# Variants of a minibinder against holo-[acyl-carrier-protein] synthase

The target is holo-[acyl-carrier-protein] synthase from Chloroflexota.

Target sequence: MLITGVDIVEIDRVARVTKEYGKRFLERIYTEEERLYCRGRAPQLASRFAAKEAVMKALGTGTRGVGWKDIEIRRRRGSAPFIKLHGRANIRAEQIGVQDIALSLSHSEKYAVASVVGQSNRGNLIPRVPDTQ

Starting binder: SAARRARLLREFFREANRGIARVLRRHDGHGGGLSYEKLKDAVEELIKDLPPDVQAALRAKYAAADPNDIEAQLEVVRQALEASLRNYLAQQ

All structures and binding outcomes here are computed predictions, not laboratory measurements.

## Variant 1: E37S

The starting design is the baseline until a variant outranks it. Its Glu37, in helix 2, makes no lasting target contact. Is the E37S version predicted to be a better binder?

Prediction: No, they are on par. Serine also finds no partner, which probably explains the tie.

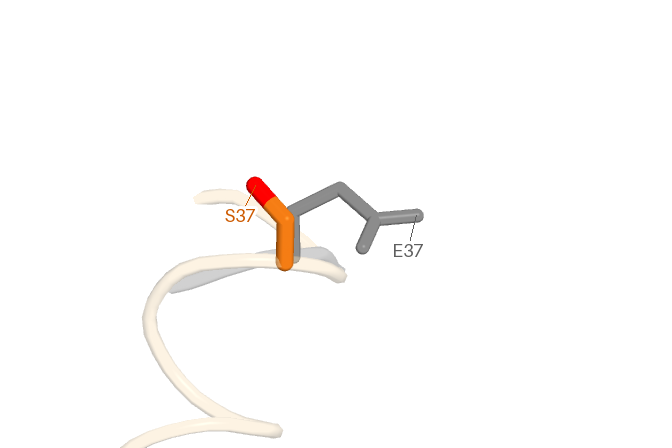
E37S, with the old side chain gray and the new one orange; target residues, otherwise blue, are too distant to appear. Throughout, dashed lines are the polar contacts of just the one model drawn; the text goes by what most predictions agree on, which may be fewer bonds.

## Variant 2: E71L

Binder Glu71, in helix 4, forms a salt bridge with target Lys57 and lies near the target's similarly charged Asp7. What does E71L do to predicted affinity?

Prediction: Lowers it sharply. The binder cannot be placed reliably, so its new contacts are unknown. A hydrophobic side chain may suit this charged patch poorly.

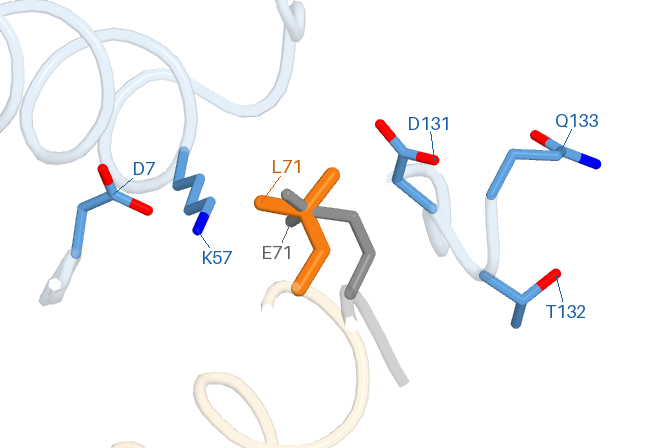
E71L overlaid on the baseline pose, with target Asp7, Lys57, Asp131, Thr132 and Gln133.

## Variant 3: L34F

Binder Leu34, in the loop after helix 1, rests against target Ile8 and Tyr111. Is L34F a gain, a loss or a wash?

Prediction: A large loss. Phenylalanine keeps both partners, reaches target Val9 and Glu10, and hydrogen-bonds to the latter through its backbone. These added contacts do not explain the drop.

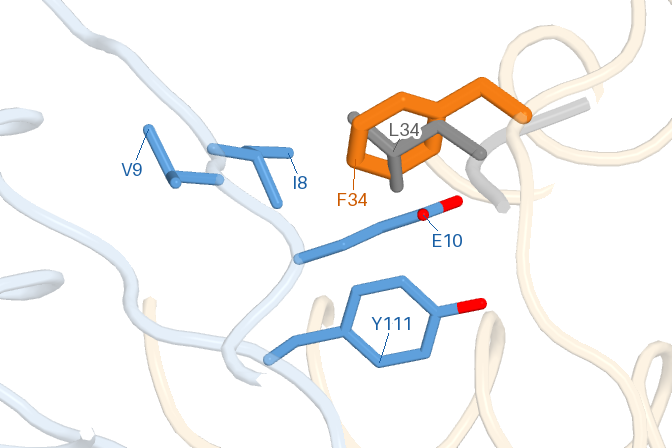
L34F with target Ile8, Val9, Glu10 and Tyr111.

## Variant 4: K38I

Binder Lys38, in helix 2, hydrogen-bonds to target Tyr111. Is K38I expected to strengthen, weaken or preserve binding?

Prediction: Strengthens it greatly, by this estimate, and K38I joins the baseline. Isoleucine packs against that tyrosine, while binder Leu24 gains contact with target Val113. The aromatic ring seems better served by a nonpolar neighbor than by a flexible, charged one.

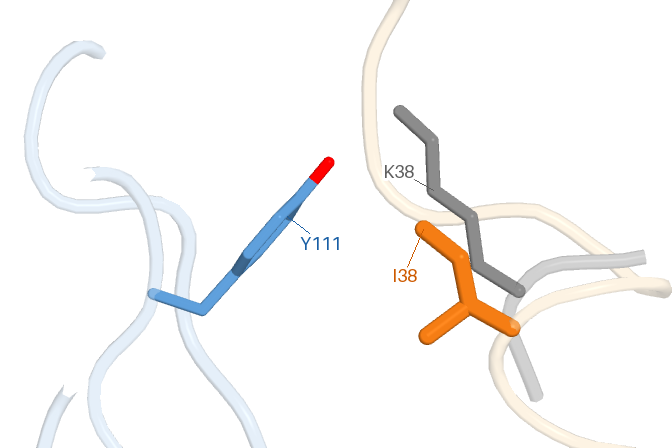
K38I with target Tyr111.

## Variant 5: S35N

Ser35, in a binder loop, has no regular partner on the target. Does S35N make a better predicted binder than the baseline?

Prediction: No, the two are about level. Asparagine also stays free, and binder Phe13 loses a backbone hydrogen bond to target Ser104 at no evident cost.

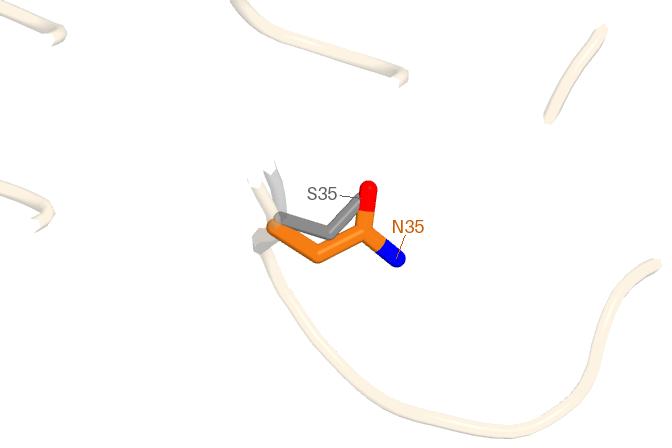
S35N, with no target residue near enough to draw.

## Variant 6: L24R

Binder Leu24, in helix 1, nestles against target Ile8, Tyr111 and Val113. How does L24R affect modelled affinity?

Prediction: Lowers it greatly. No dependable bound arrangement emerges. Burying a charge among these largely nonpolar side chains is probably costly.

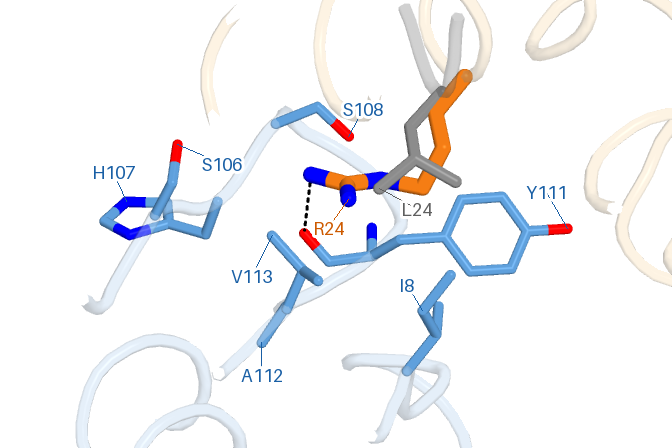
L24R with target residues including Ile8, Tyr111 and Val113.

## Variant 7: R4N/H27K

In binder helix 1, Arg4 has no persistent target contact and His27 only grazes target Tyr111. Gain, loss or wash for R4N/H27K?

Prediction: A loss. Neither new residue engages the target. Backbone hydrogen bonds shift elsewhere, appearing at target Ser106 and Tyr111 and disappearing at Ser104. This gives no clear cause, and neither edit can be singled out.

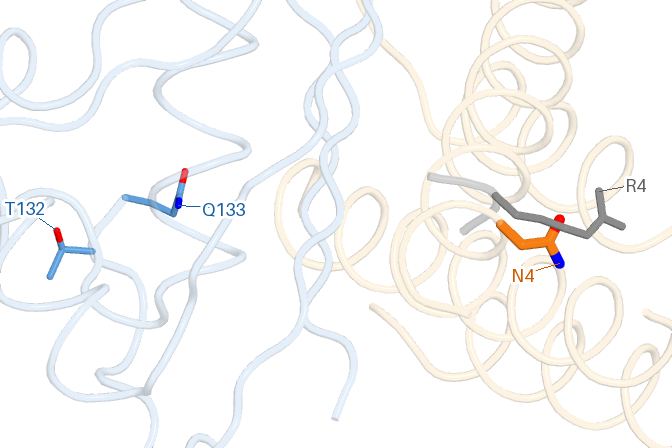
R4N with target Thr132 and Gln133.

## Variant 8: R4H/N17R

Binder Arg4 is unengaged, but Asn17, further along helix 1, hydrogen-bonds to target Ser104 and Ser115 and touches Val113. Would R4H/N17R strengthen, weaken or preserve predicted binding?

Prediction: Preserves it, by this estimate. His4 stays free, and Arg17 trades the asparagine's contacts for packing against target Ser106. A new salt bridge from binder Arg5 to target Asp100 may help compensate.

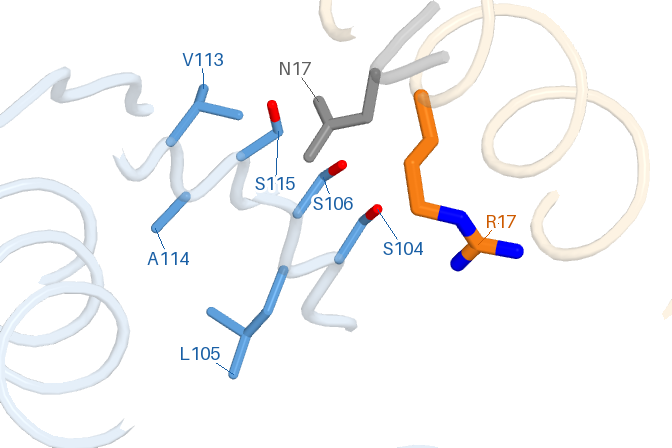
N17R with target residues including Ser104, Ser106, Val113 and Ser115.

## Variant 9: S1Y

Ser1, at the binder's amino terminus, has no stable target contact. Is the S1Y version expected to bind better than the baseline?

Prediction: No, it is modelled as a poorer binder. Tyrosine finds no lasting partner either, so the contacts leave this unexplained.

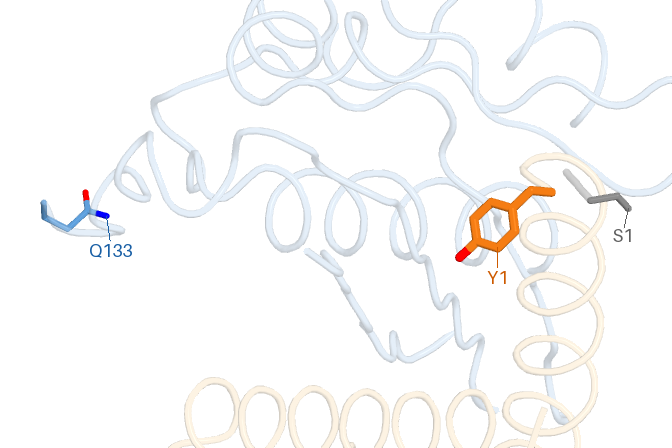
S1Y with target Gln133.

## Variant 10: R7E/E71D

Binder Arg7, in helix 1, is unengaged, while Glu71 pairs with target Lys57 near Asp7. What does R7E/E71D do to computed affinity?

Prediction: Leaves it about unchanged. Neither new residue holds a target contact, so the salt bridge appears dispensable here. Given the leucine result, staying acidic or polar at position 71 may matter more, though R7E could mask a cost.

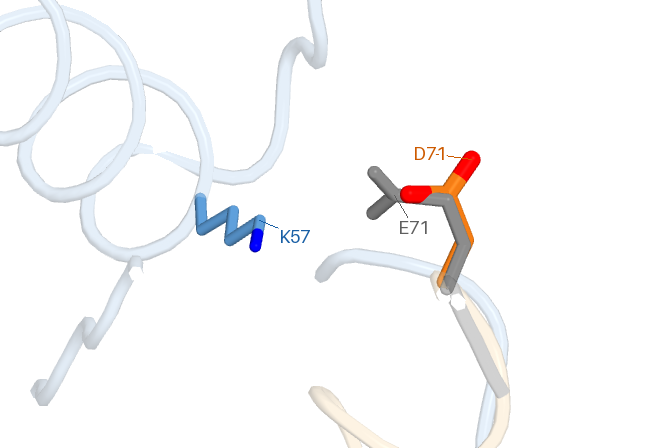
E71D with target Lys57.

## Variant 11: Q92N

Gln92 ends the binder chain and makes no consistent target contact. Is Q92N a gain, a loss or a wash?

Prediction: A wash. The shorter amide is equally unengaged, so it presumably changes little.

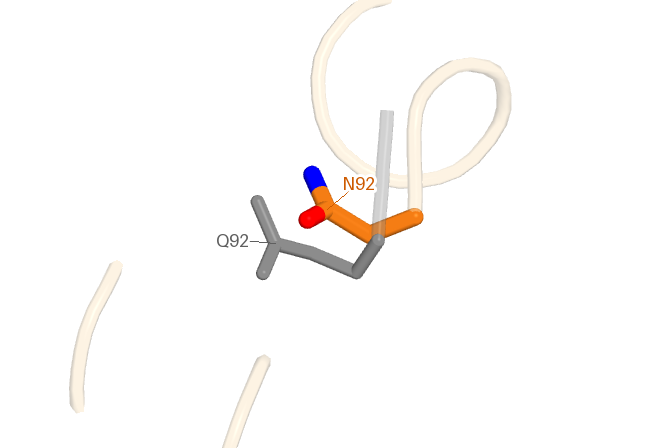
Q92N, with no target residue close enough to show.

## Variant 12: R86F

Binder Arg86, in helix 4, leans on target Leu2. Is R86F likely to strengthen, weaken or preserve modelled binding?

Prediction: Preserves it, by this estimate. Phenylalanine only brushes that leucine, and binder Glu82 stops packing against target Thr4. Neither packing contact seems critical.

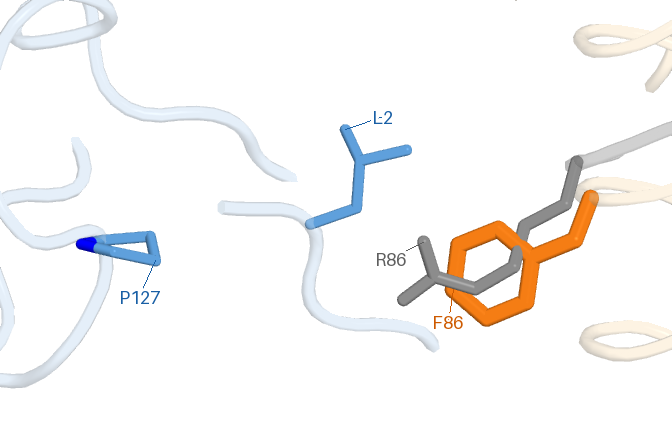
R86F with target Leu2 and Pro127.

## Variant 13: H30E/R86E

The backbone of binder loop residue His30 hydrogen-bonds to target Lys110, and binder Arg86 touches target Leu2. Does H30E/R86E give a better predicted binder?

Prediction: Yes, and both edits enter the baseline. Glu30 keeps the backbone bond, while Glu86 has no regular partner. Binder Gly33 gains a backbone bond to target Tyr111, as binder Phe13 and Asp28 lose theirs to target Ser104 and Lys110. Negative charge near that lysine may help, but the two edits' effects cannot be separated.

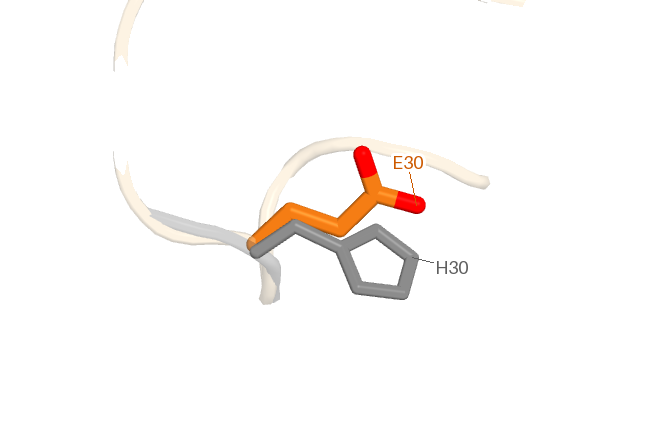
H30E, with no target residue within drawing range.

## Variant 14: L34K/L39Y

Binder Leu34 sits against target Ile8 and Tyr111, while binder Leu39, in helix 2, just reaches that isoleucine. What happens to predicted affinity with L34K/L39Y?

Prediction: It falls steeply. Tyr39 packs against target Ile8, but Lys34 loses the leucine's contacts, and binder Glu30 lets go of target Lys110. Together with L34F, this suggests that position 34 prefers leucine, although L39Y may contribute.

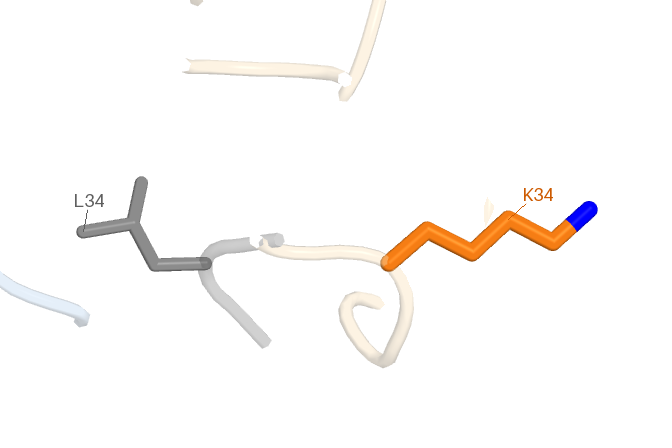
L34K, with the baseline binder overlaid on the new pose and no target residue near enough to draw.

## Variant 15: A3S/D28E

In binder helix 1, Ala3 is unengaged, while Asp28 hydrogen-bonds to target Ser108 and the backbone of Glu109 and Lys110. Should A3S/D28E strengthen, weaken or preserve computed binding?

Prediction: Weakens it, by this estimate. Ser3 stays free. Glu28 keeps those bonds but brings its charge near target Glu109, and binder Leu24, Glu30 and Ile38 lose contacts. The longer acid may disturb the surrounding fit, though it is not tested alone.

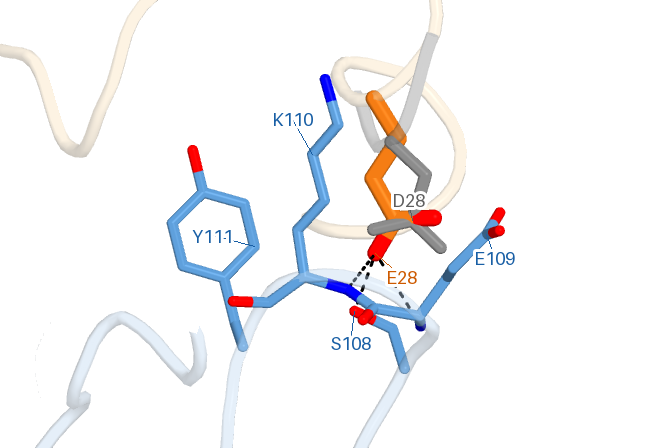
D28E with target Ser108, Glu109, Lys110 and Tyr111.

## Variant 16: D28G/L74A

Binder Asp28 holds the target's Ser108–Lys110 loop, and binder Leu74, in helix 4, lies against target Ile8. Is D28G/L74A predicted to bind better than the baseline?

Prediction: No, it is modelled as a far poorer binder. The pose moves, with Gly28 only skimming target Ser108 and Glu109, and Ala74 scarcely reaching target Val6. Lost hydrogen bonds, lost nonpolar packing or both could be responsible.

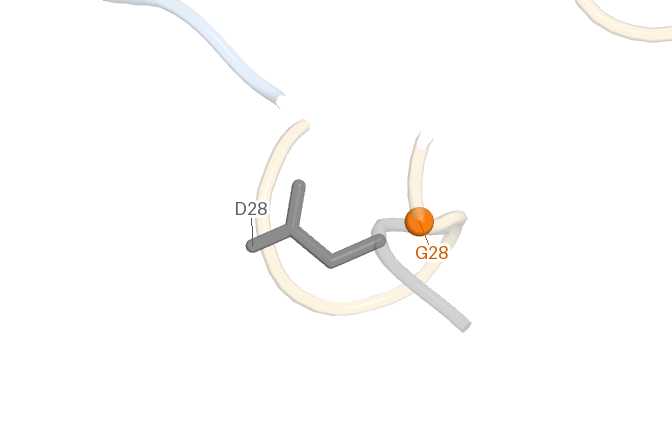
D28G, with the baseline binder superimposed on the new pose and no target residue close enough to show.

## Variant 17: F13Y/E71V

Binder Phe13, in helix 1, covers target Ser115, Val116 and Val117. Binder Glu71 pairs with target Lys57 near Asp7 and Glu53. Gain, loss or wash for F13Y/E71V?

Prediction: A loss. Tyr13 keeps the ring's contacts, Val71 has no lasting partner, and binder Glu82 loses its hydrogen bond to target Thr4. This echoes E71L, but the tyrosine's hydroxyl could also carry a cost.

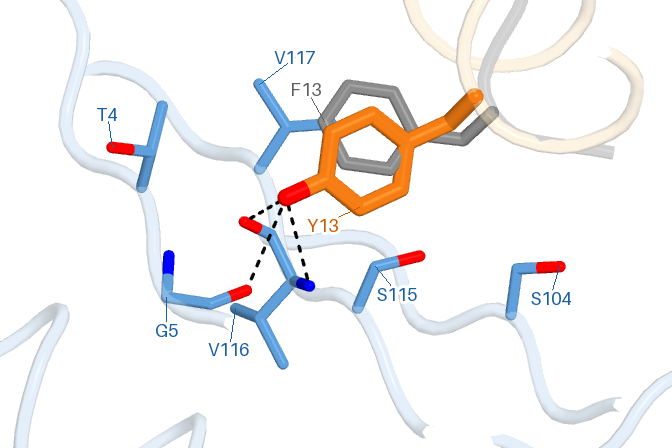
F13Y with target residues including Ser115, Val116 and Val117.

## Variant 18: F13A

The ring of binder Phe13 lies across the target strand from Ser115 to Val117. What does F13A do to expected affinity?

Prediction: Raises it, and F13A joins the baseline. Alanine touches the target only lightly, but binder Leu9 gains contacts with target Asp100 and Gly118, and binder Arg10 with target Ala102. Removing the ring may let helix 1 settle closer to the strands.

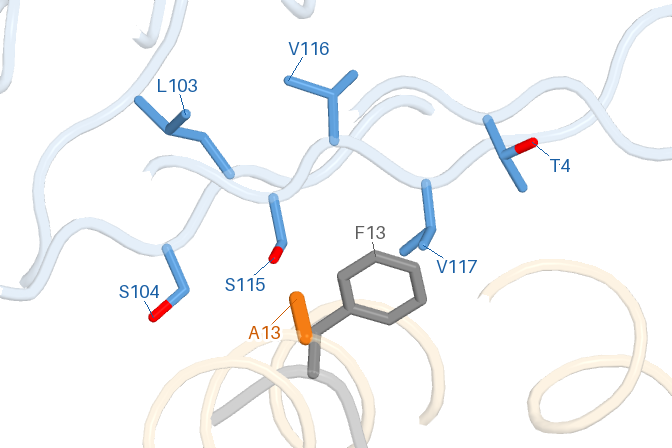
F13A with target Thr4, Leu103, Ser104, Ser115, Val116 and Val117.

## Variant 19: E82H

Binder Glu82, in helix 4, touches and hydrogen-bonds to target Thr4. Does E82H strengthen, weaken or preserve predicted binding?

Prediction: Preserves it, by this estimate, so the baseline stands. Histidine keeps both interactions and also reaches target Leu2, suggesting that this position does not require an acid.

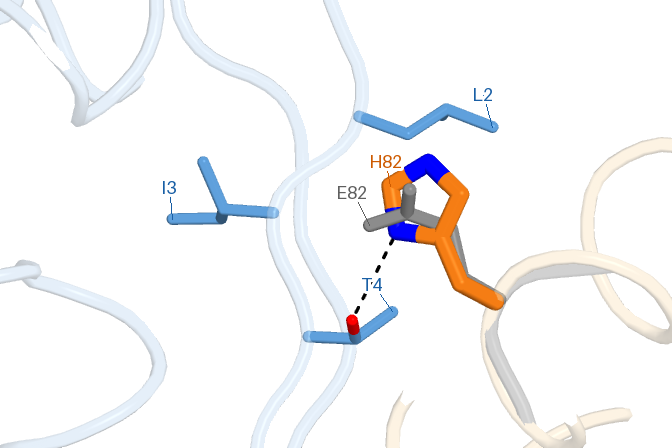
E82H with target Leu2, Ile3 and Thr4.

## The resulting design and what the predictions favor

The best design overall is variant 18, carrying F13A/H30E/K38I/R86E. It ranks far above the start, and its interface is predicted with confidence.

Final binder: SAARRARLLREFAREANRGIARVLRRHDGEGGGLSYEILKDAVEELIKDLPPDVQAALRAKYAAADPNDIEAQLEVVRQALEASLENYLAQQ

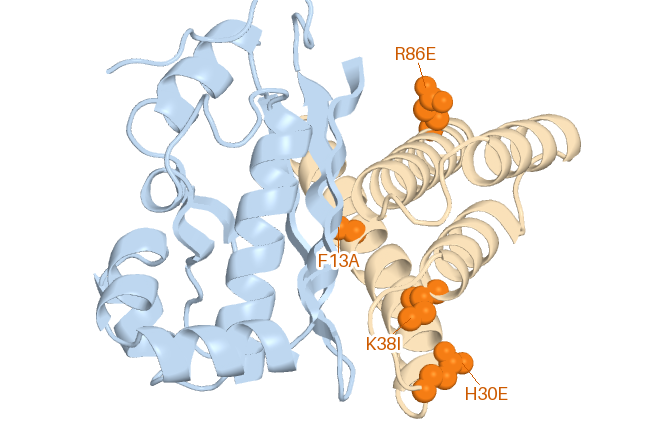
The final complex, with the target pale blue, the binder pale orange and side chains that differ from the start as orange spheres.

The predictions favor nonpolar, aliphatic side chains over target Ile8, Tyr111 and Val113. Binder Leu24, Leu34 and Ile38 supply these, probably helped by Leu74. Charged residues at the first three positions, or phenylalanine at 34, accompany much weaker predicted binding.

Along the target's strands, they favor a small residue at binder position 13, where alanine outranks phenylalanine despite touching less. Binder Asn17 hydrogen-bonds to nearby serines, although a variant with arginine there holds level. Binder Arg78 and Glu82 bond to target Thr4, and histidine serves about as well at 82.

At the polar edges, the predictions favor binder Asp28 against the target's Ser108–Lys110 loop, an acid at binder position 71 near target Lys57, and glutamates at binder positions 30 and 86 taken together. They argue against a hydrophobic residue at 71 and against lengthening or removing the side chain at 28, though much of this evidence comes from paired edits.